Nanobody mutations against a helical DUF465 protein

One glutamate stood out in the site, lying within reach of an aspartate, an arginine and a tyrosine of the starting nanobody. It belonged to the target, a DUF465 domain-containing protein from a Myxococcota bacterium, whose sequence here may represent just one domain. All structures were computed, and every statement about binding rests on prediction rather than measurement.

Target sequence: MSELLKSELEEKLQVLKIEHQALDKRLIELEKHLSMTTEEQMEAARLKKQKLRKKDEMSIIKDKLKQIEPES

Starting nanobody: QVQLVETGGGLVQTGGSLRLSCKASGRFVYYLVYGWFRQAPGKERDFVAKISSSSGSTTYADSVKGRFTISRDNASNMVYLLMNNLKPEDTAVYYCAASLIDSDDTILDRYYDYWGQGTQVTVSS

Numbering ran sequentially along each chain, not by an antibody scheme. The glutamate was target E43. The binder's CDR1 loop lay along target E11, Q14, V15 and I18, while CDR3 reached from I18 through R26 and on to E43, R46 and Q50. Each mutant was made from the running best and compared with it. All mutations were in the binder.

F28->E made predicted affinity fall sharply. The CDR1 phenylalanine had rested against target Q14, V15 and I18, and the mutant could not be placed reliably on the target. A carboxylate is costly to bury against valine and isoleucine, which probably explained the loss.

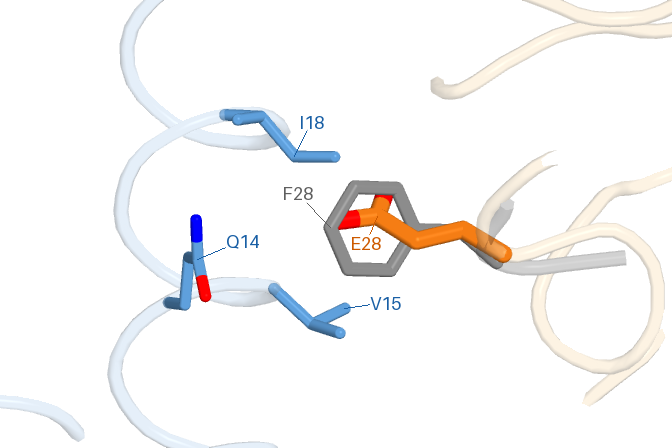
F28->E, overlaid on the earlier pose, by target Q14, V15 and I18, with the old side chain gray, the new one orange and target residues blue. Here and below, any dashes link polar atoms that lie close in one sampled model; the discussion ignores those that don't recur across predictions.

R110->W was predicted to bind far worse. This CDR3 arginine had formed a salt bridge with target E43 while lying against the like-charged R26. With tryptophan, the binding position became uncertain, suggesting that the bridge was worth more than any repulsion it brought.

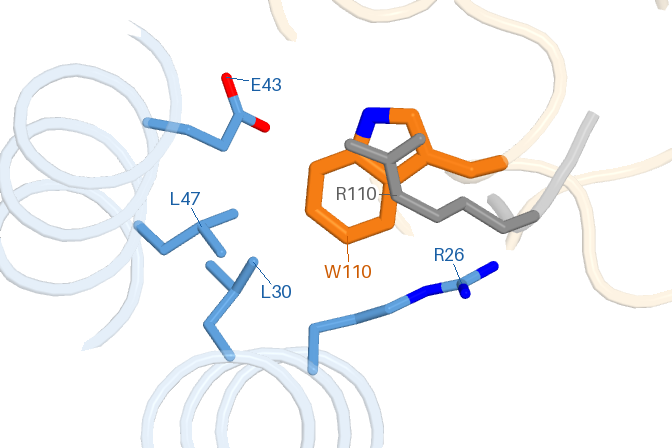
R110->W near target R26, L30, E43 and L47.

L100->H produced a large increase in predicted affinity. In CDR3, leucine had touched target I18 and A22; histidine kept both and added E19, while binder Y31 gained packing against E11. A flat, polar ring may suit this boundary between hydrophobic and acidic surface. The mutant became the running best.

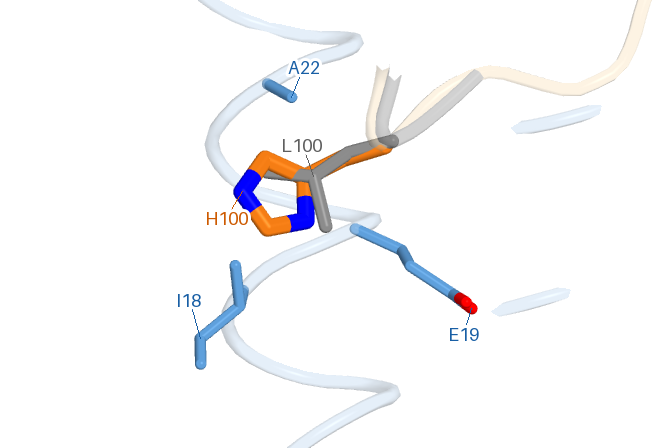
L100->H beside target I18, E19 and A22.

R27->H was predicted to be very harmful. The CDR1 arginine had only grazed target Q14, histidine made no lasting contact, and binder H100 lost its packing on A22. Arginine's reach or charge may have mattered, though so faint a contact hardly explained the drop.

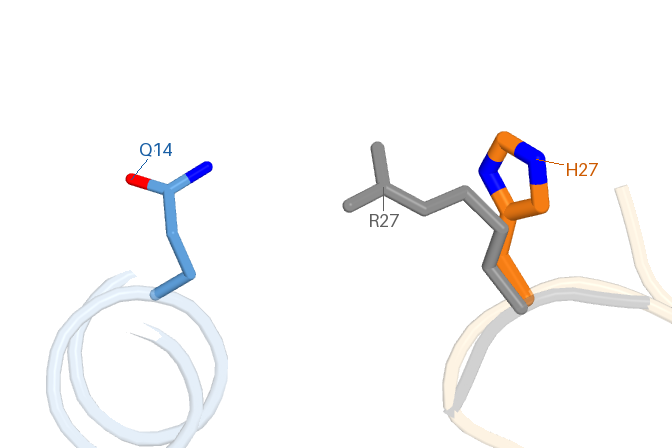
R27->H near target Q14.

Y112->W caused a steep decrease in predicted affinity. Neither ring held a contact with the target, but the backbone hydrogen bond from binder D102 to target Q50 disappeared. The larger ring may have disturbed CDR3 indirectly.

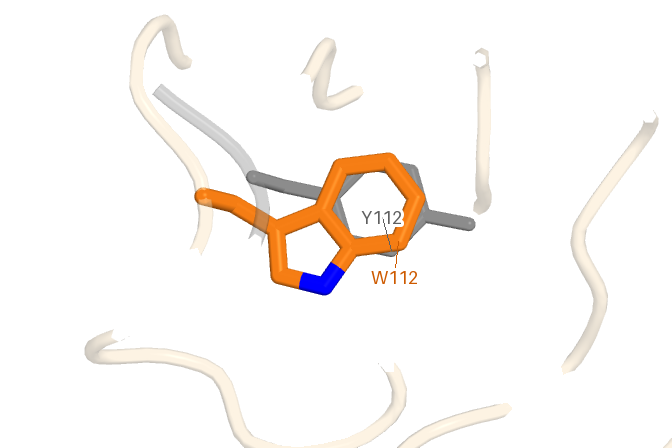
Y112->W, with no target residue close enough to draw.

S103->D was predicted to bind much worse. The CDR3 serine had just brushed target Q50, and the mutant yielded no trustworthy arrangement. A further negative charge among binder D102, D104 and D105 might have strained the loop.

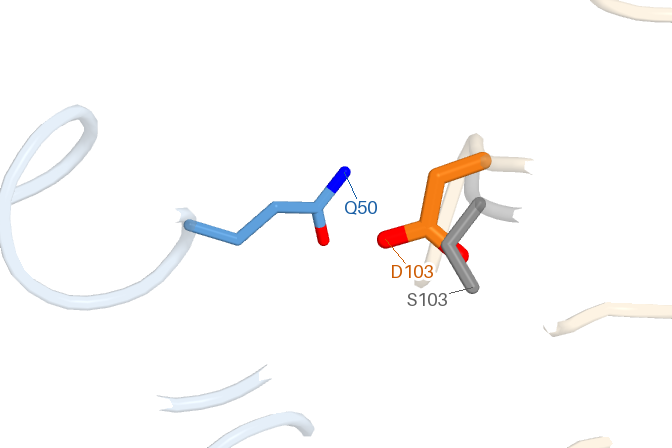
S103->D, overlaid on the earlier pose, near target Q50.

D104->P was predicted to be helpful. Neither residue made a steady target contact, so the gain had no direct explanation at the interface. Proline restricts the backbone and might have steadied CDR3, or shedding a charge might have helped. This mutation joined H100 in the running best.

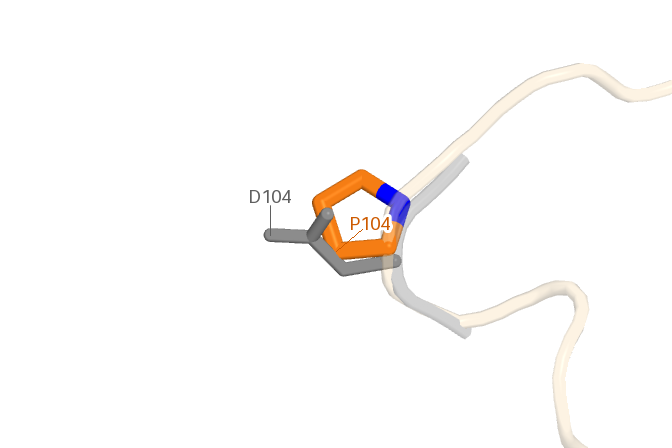
D104->P, with no target residue near enough to show.

Y31->N lowered predicted affinity. The CDR1 tyrosine had hydrogen-bonded to target E11 and packed against both E11 and V15. Asparagine retained only V15, probably because it was too short to bring its polar end to the glutamate.

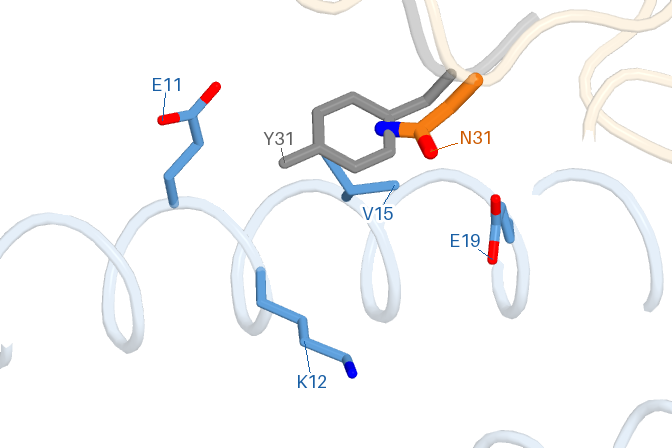
Y31->N among target E11, K12, V15 and E19.

F28->Y left predicted affinity about the same. Both rings covered target E11, Q14, V15 and I18, although the hydrogen bond that binder R27 now made to Q14 in the running best was lost. Set beside the glutamate result, this suggested that the ring mattered and an extra hydroxyl was tolerated. F28 stayed.

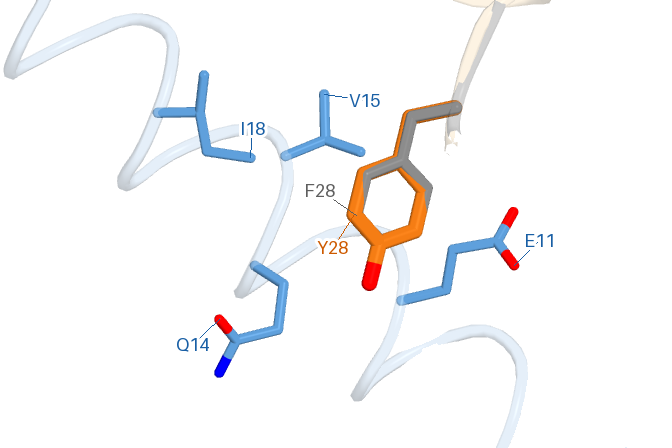
F28->Y against target E11, Q14, V15 and I18.

With R27->W, predicted affinity fell a long way. Arginine had donated a hydrogen bond to target Q14, whereas the mutant had no dependable pose. Both rings tried here fared badly, consistent with a preference for a long, flexible, positive side chain.

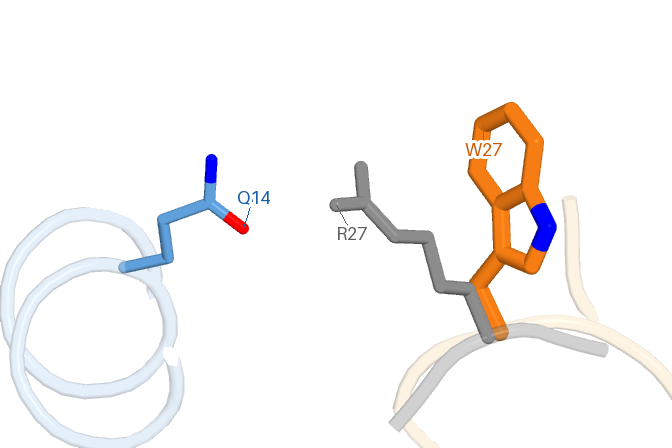
R27->W, overlaid on the earlier pose, near target Q14.

D102->E was predicted to be harmless, with no clear gain. Aspartate by now scarcely touched target Q50, and the glutamate mutant formed a backbone hydrogen bond to it. That bond apparently added little, and D102 was retained.

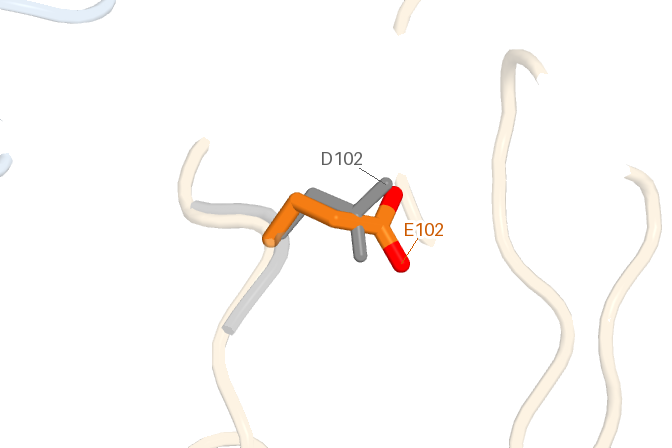
D102->E, with no target residue within drawing range.

Y31->I brought a large decrease in predicted affinity. Isoleucine kept none of tyrosine's contacts with target E11 and V15, and the pose shifted. Binder R27 lost its bond to Q14, and F28 came away from E11 and Q14. Like asparagine, isoleucine lacked the ring and distant hydroxyl that seemed to hold CDR1 in place.

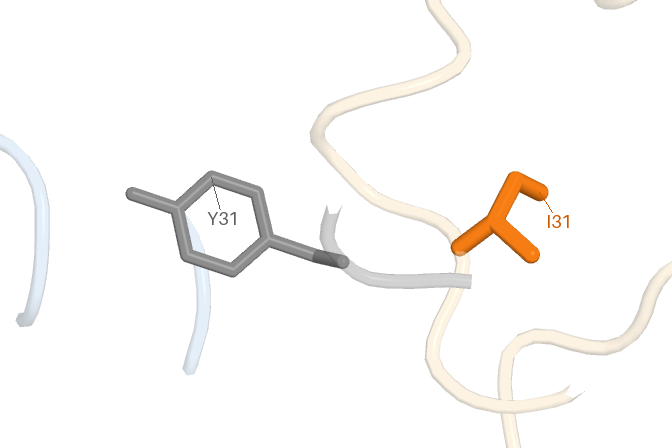
Y31->I, with the old binder overlaid on the new pose and no target residue close enough to draw.

D105->R was predicted to be strongly harmful. The CDR3 aspartate had paired with target R46 despite sitting close to the like-charged E43. Arginine still packed on E43 but paired with target E39 instead, and binder S103 gained a hydrogen bond to E43. Meanwhile, binder R110 lost its bridge to E43, H100 left E19, and Y111 left L47. The new interactions apparently could not repay the disruption.

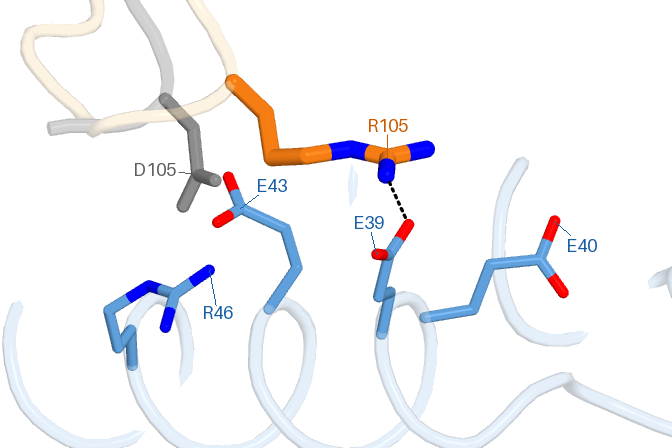
D105->R among target E39, E40, E43 and R46.

S103->G made little difference to predicted affinity. Glycine, like serine, only skimmed target Q50, and binder H100 lost its A22 contact without evident cost. The serine side chain thus seemed dispensable, pointing to aspartate's charge or size as the earlier problem. The running best was unchanged.

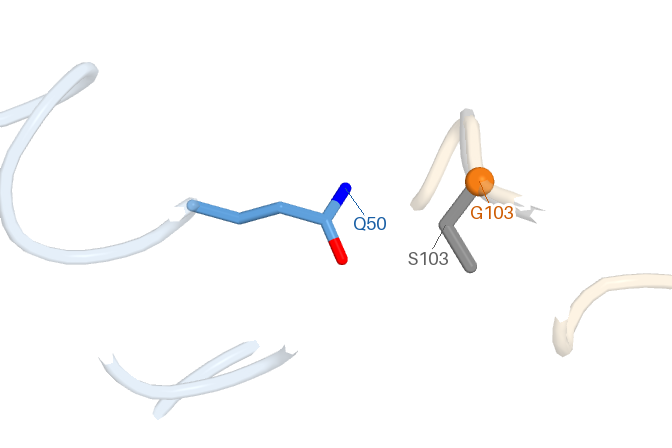
S103->G near target Q50.

D105->F was predicted to bind worse. Phenylalanine packed against target E43 and R46 and removed the clash of charges with E43, but gave up the salt bridge to R46. Both replacements here lost that bridge, making it the likely reason aspartate was preferred.

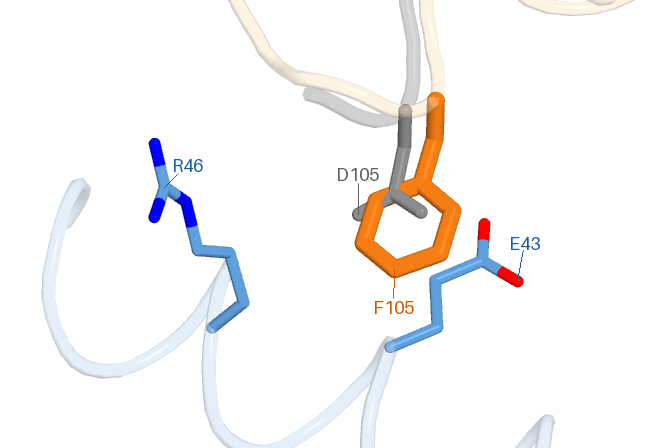
D105->F beside target E43 and R46.

I101->L decreased predicted affinity. Both isomers lay against target A22, L23 and R26, but with leucine the neighboring binder H100 lost its packing on E19 and A22. Isoleucine branches closer to the backbone and may have positioned this part of CDR3 better.

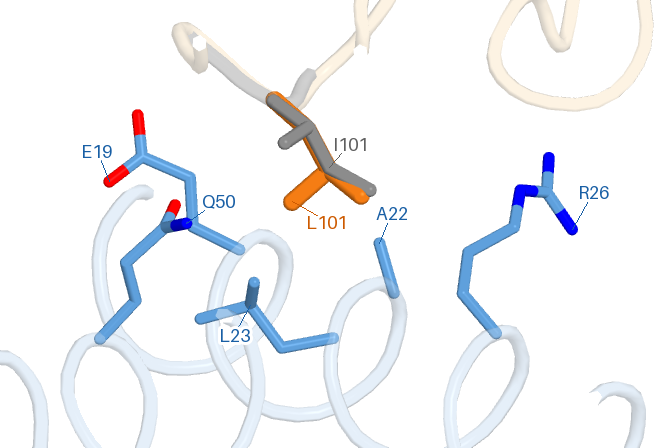
I101->L among target E19, A22, L23, R26 and Q50.

Y111->K sent predicted affinity down steeply. The CDR3 tyrosine had packed on target R26, E43 and L47 and hydrogen-bonded to E43. Lysine formed a salt bridge with E43 and a backbone hydrogen bond to R26, but it lost L47 and brought positive charge close to R26. Binder R27 also lost its bond to Q14. An ion pair seemed a poor substitute for tyrosine's fit.

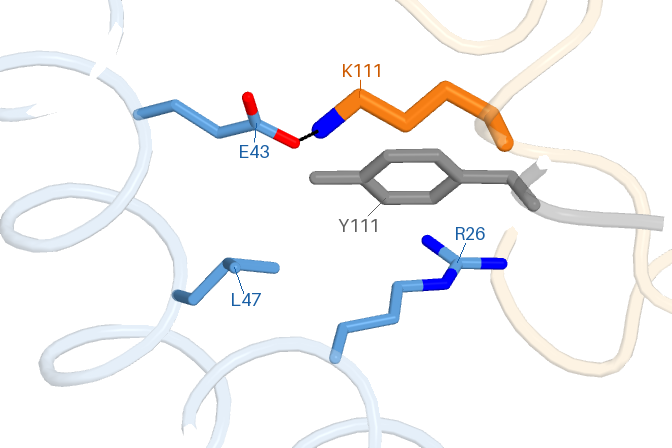
Y111->K by target R26, E43 and L47.

Y111->W was predicted to bind far worse. Tryptophan preserved the packing on target R26, E43 and L47 and the hydrogen bond to E43, so the contacts did not explain the outcome. Together with lysine, it suggested that tyrosine's particular shape mattered.

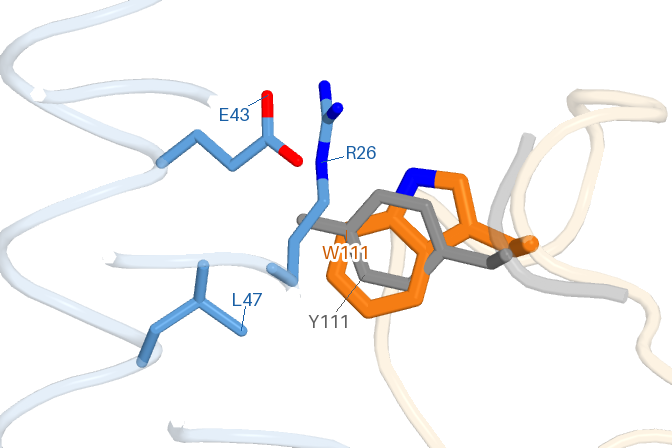
Y111->W by target R26, E43 and L47.

S103->D, now made alongside P104, again lowered predicted affinity greatly. Serine's light touch on target Q50 gave way to a complex that could not be modelled with confidence. Since D104 was gone, repulsion from that neighbor could not have been the whole explanation.

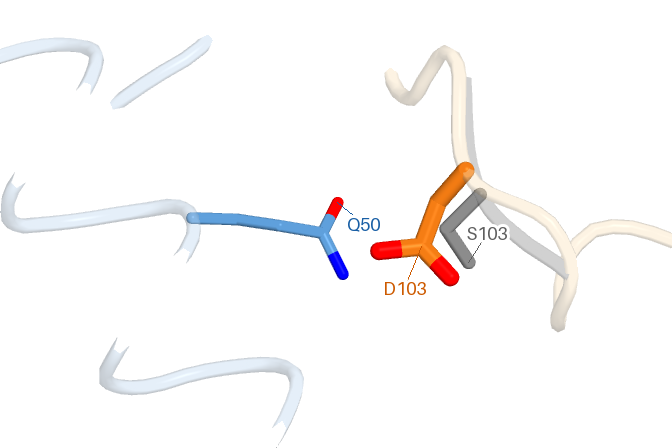
S103->D in the P104 background, overlaid on the earlier pose, near target Q50.

The best design overall carried L100->H + D104->P. It was predicted to bind far better than the starting nanobody, and its interface was modelled with confidence.

Final nanobody: QVQLVETGGGLVQTGGSLRLSCKASGRFVYYLVYGWFRQAPGKERDFVAKISSSSGSTTYADSVKGRFTISRDNASNMVYLLMNNLKPEDTAVYYCAASHIDSPDTILDRYYDYWGQGTQVTVSS

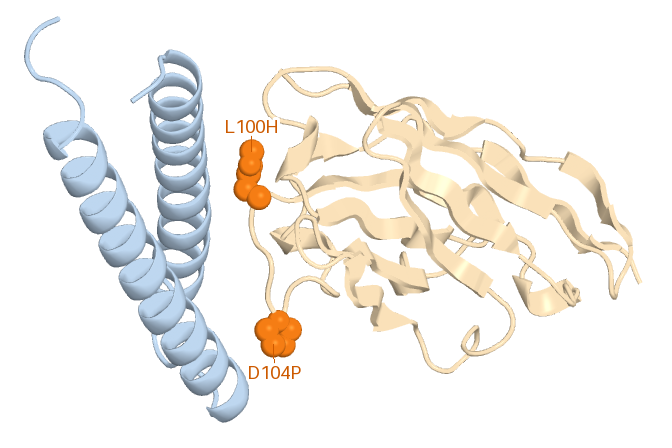
The final complex, with the target pale blue, the binder pale orange and the side chains that differ from the start as orange spheres.

In CDR1, the predictions favored arginine at binder position 27 near target Q14, phenylalanine or tyrosine at 28 over V15 and I18, and tyrosine at 31 reaching E11. In CDR3, they favored histidine at 100 across target I18, E19 and A22, and isoleucine at 101 against A22, L23 and R26. Around target E43, they favored binder D105 paired with R46, R110 paired with E43, and Y111 bonding to E43 while covering L47. Away from close contact, proline was preferred at binder 104, either acidic residue served at 102, and serine or glycine served at 103.

The predictions argued against acidic side chains at binder 28 and 103, rings at 27, shorter side chains at 31, and tryptophan at 110, 111 or 112. They also disfavored giving up the salt bridges of D105 and R110, even though each of those residues sat near a like charge on the target.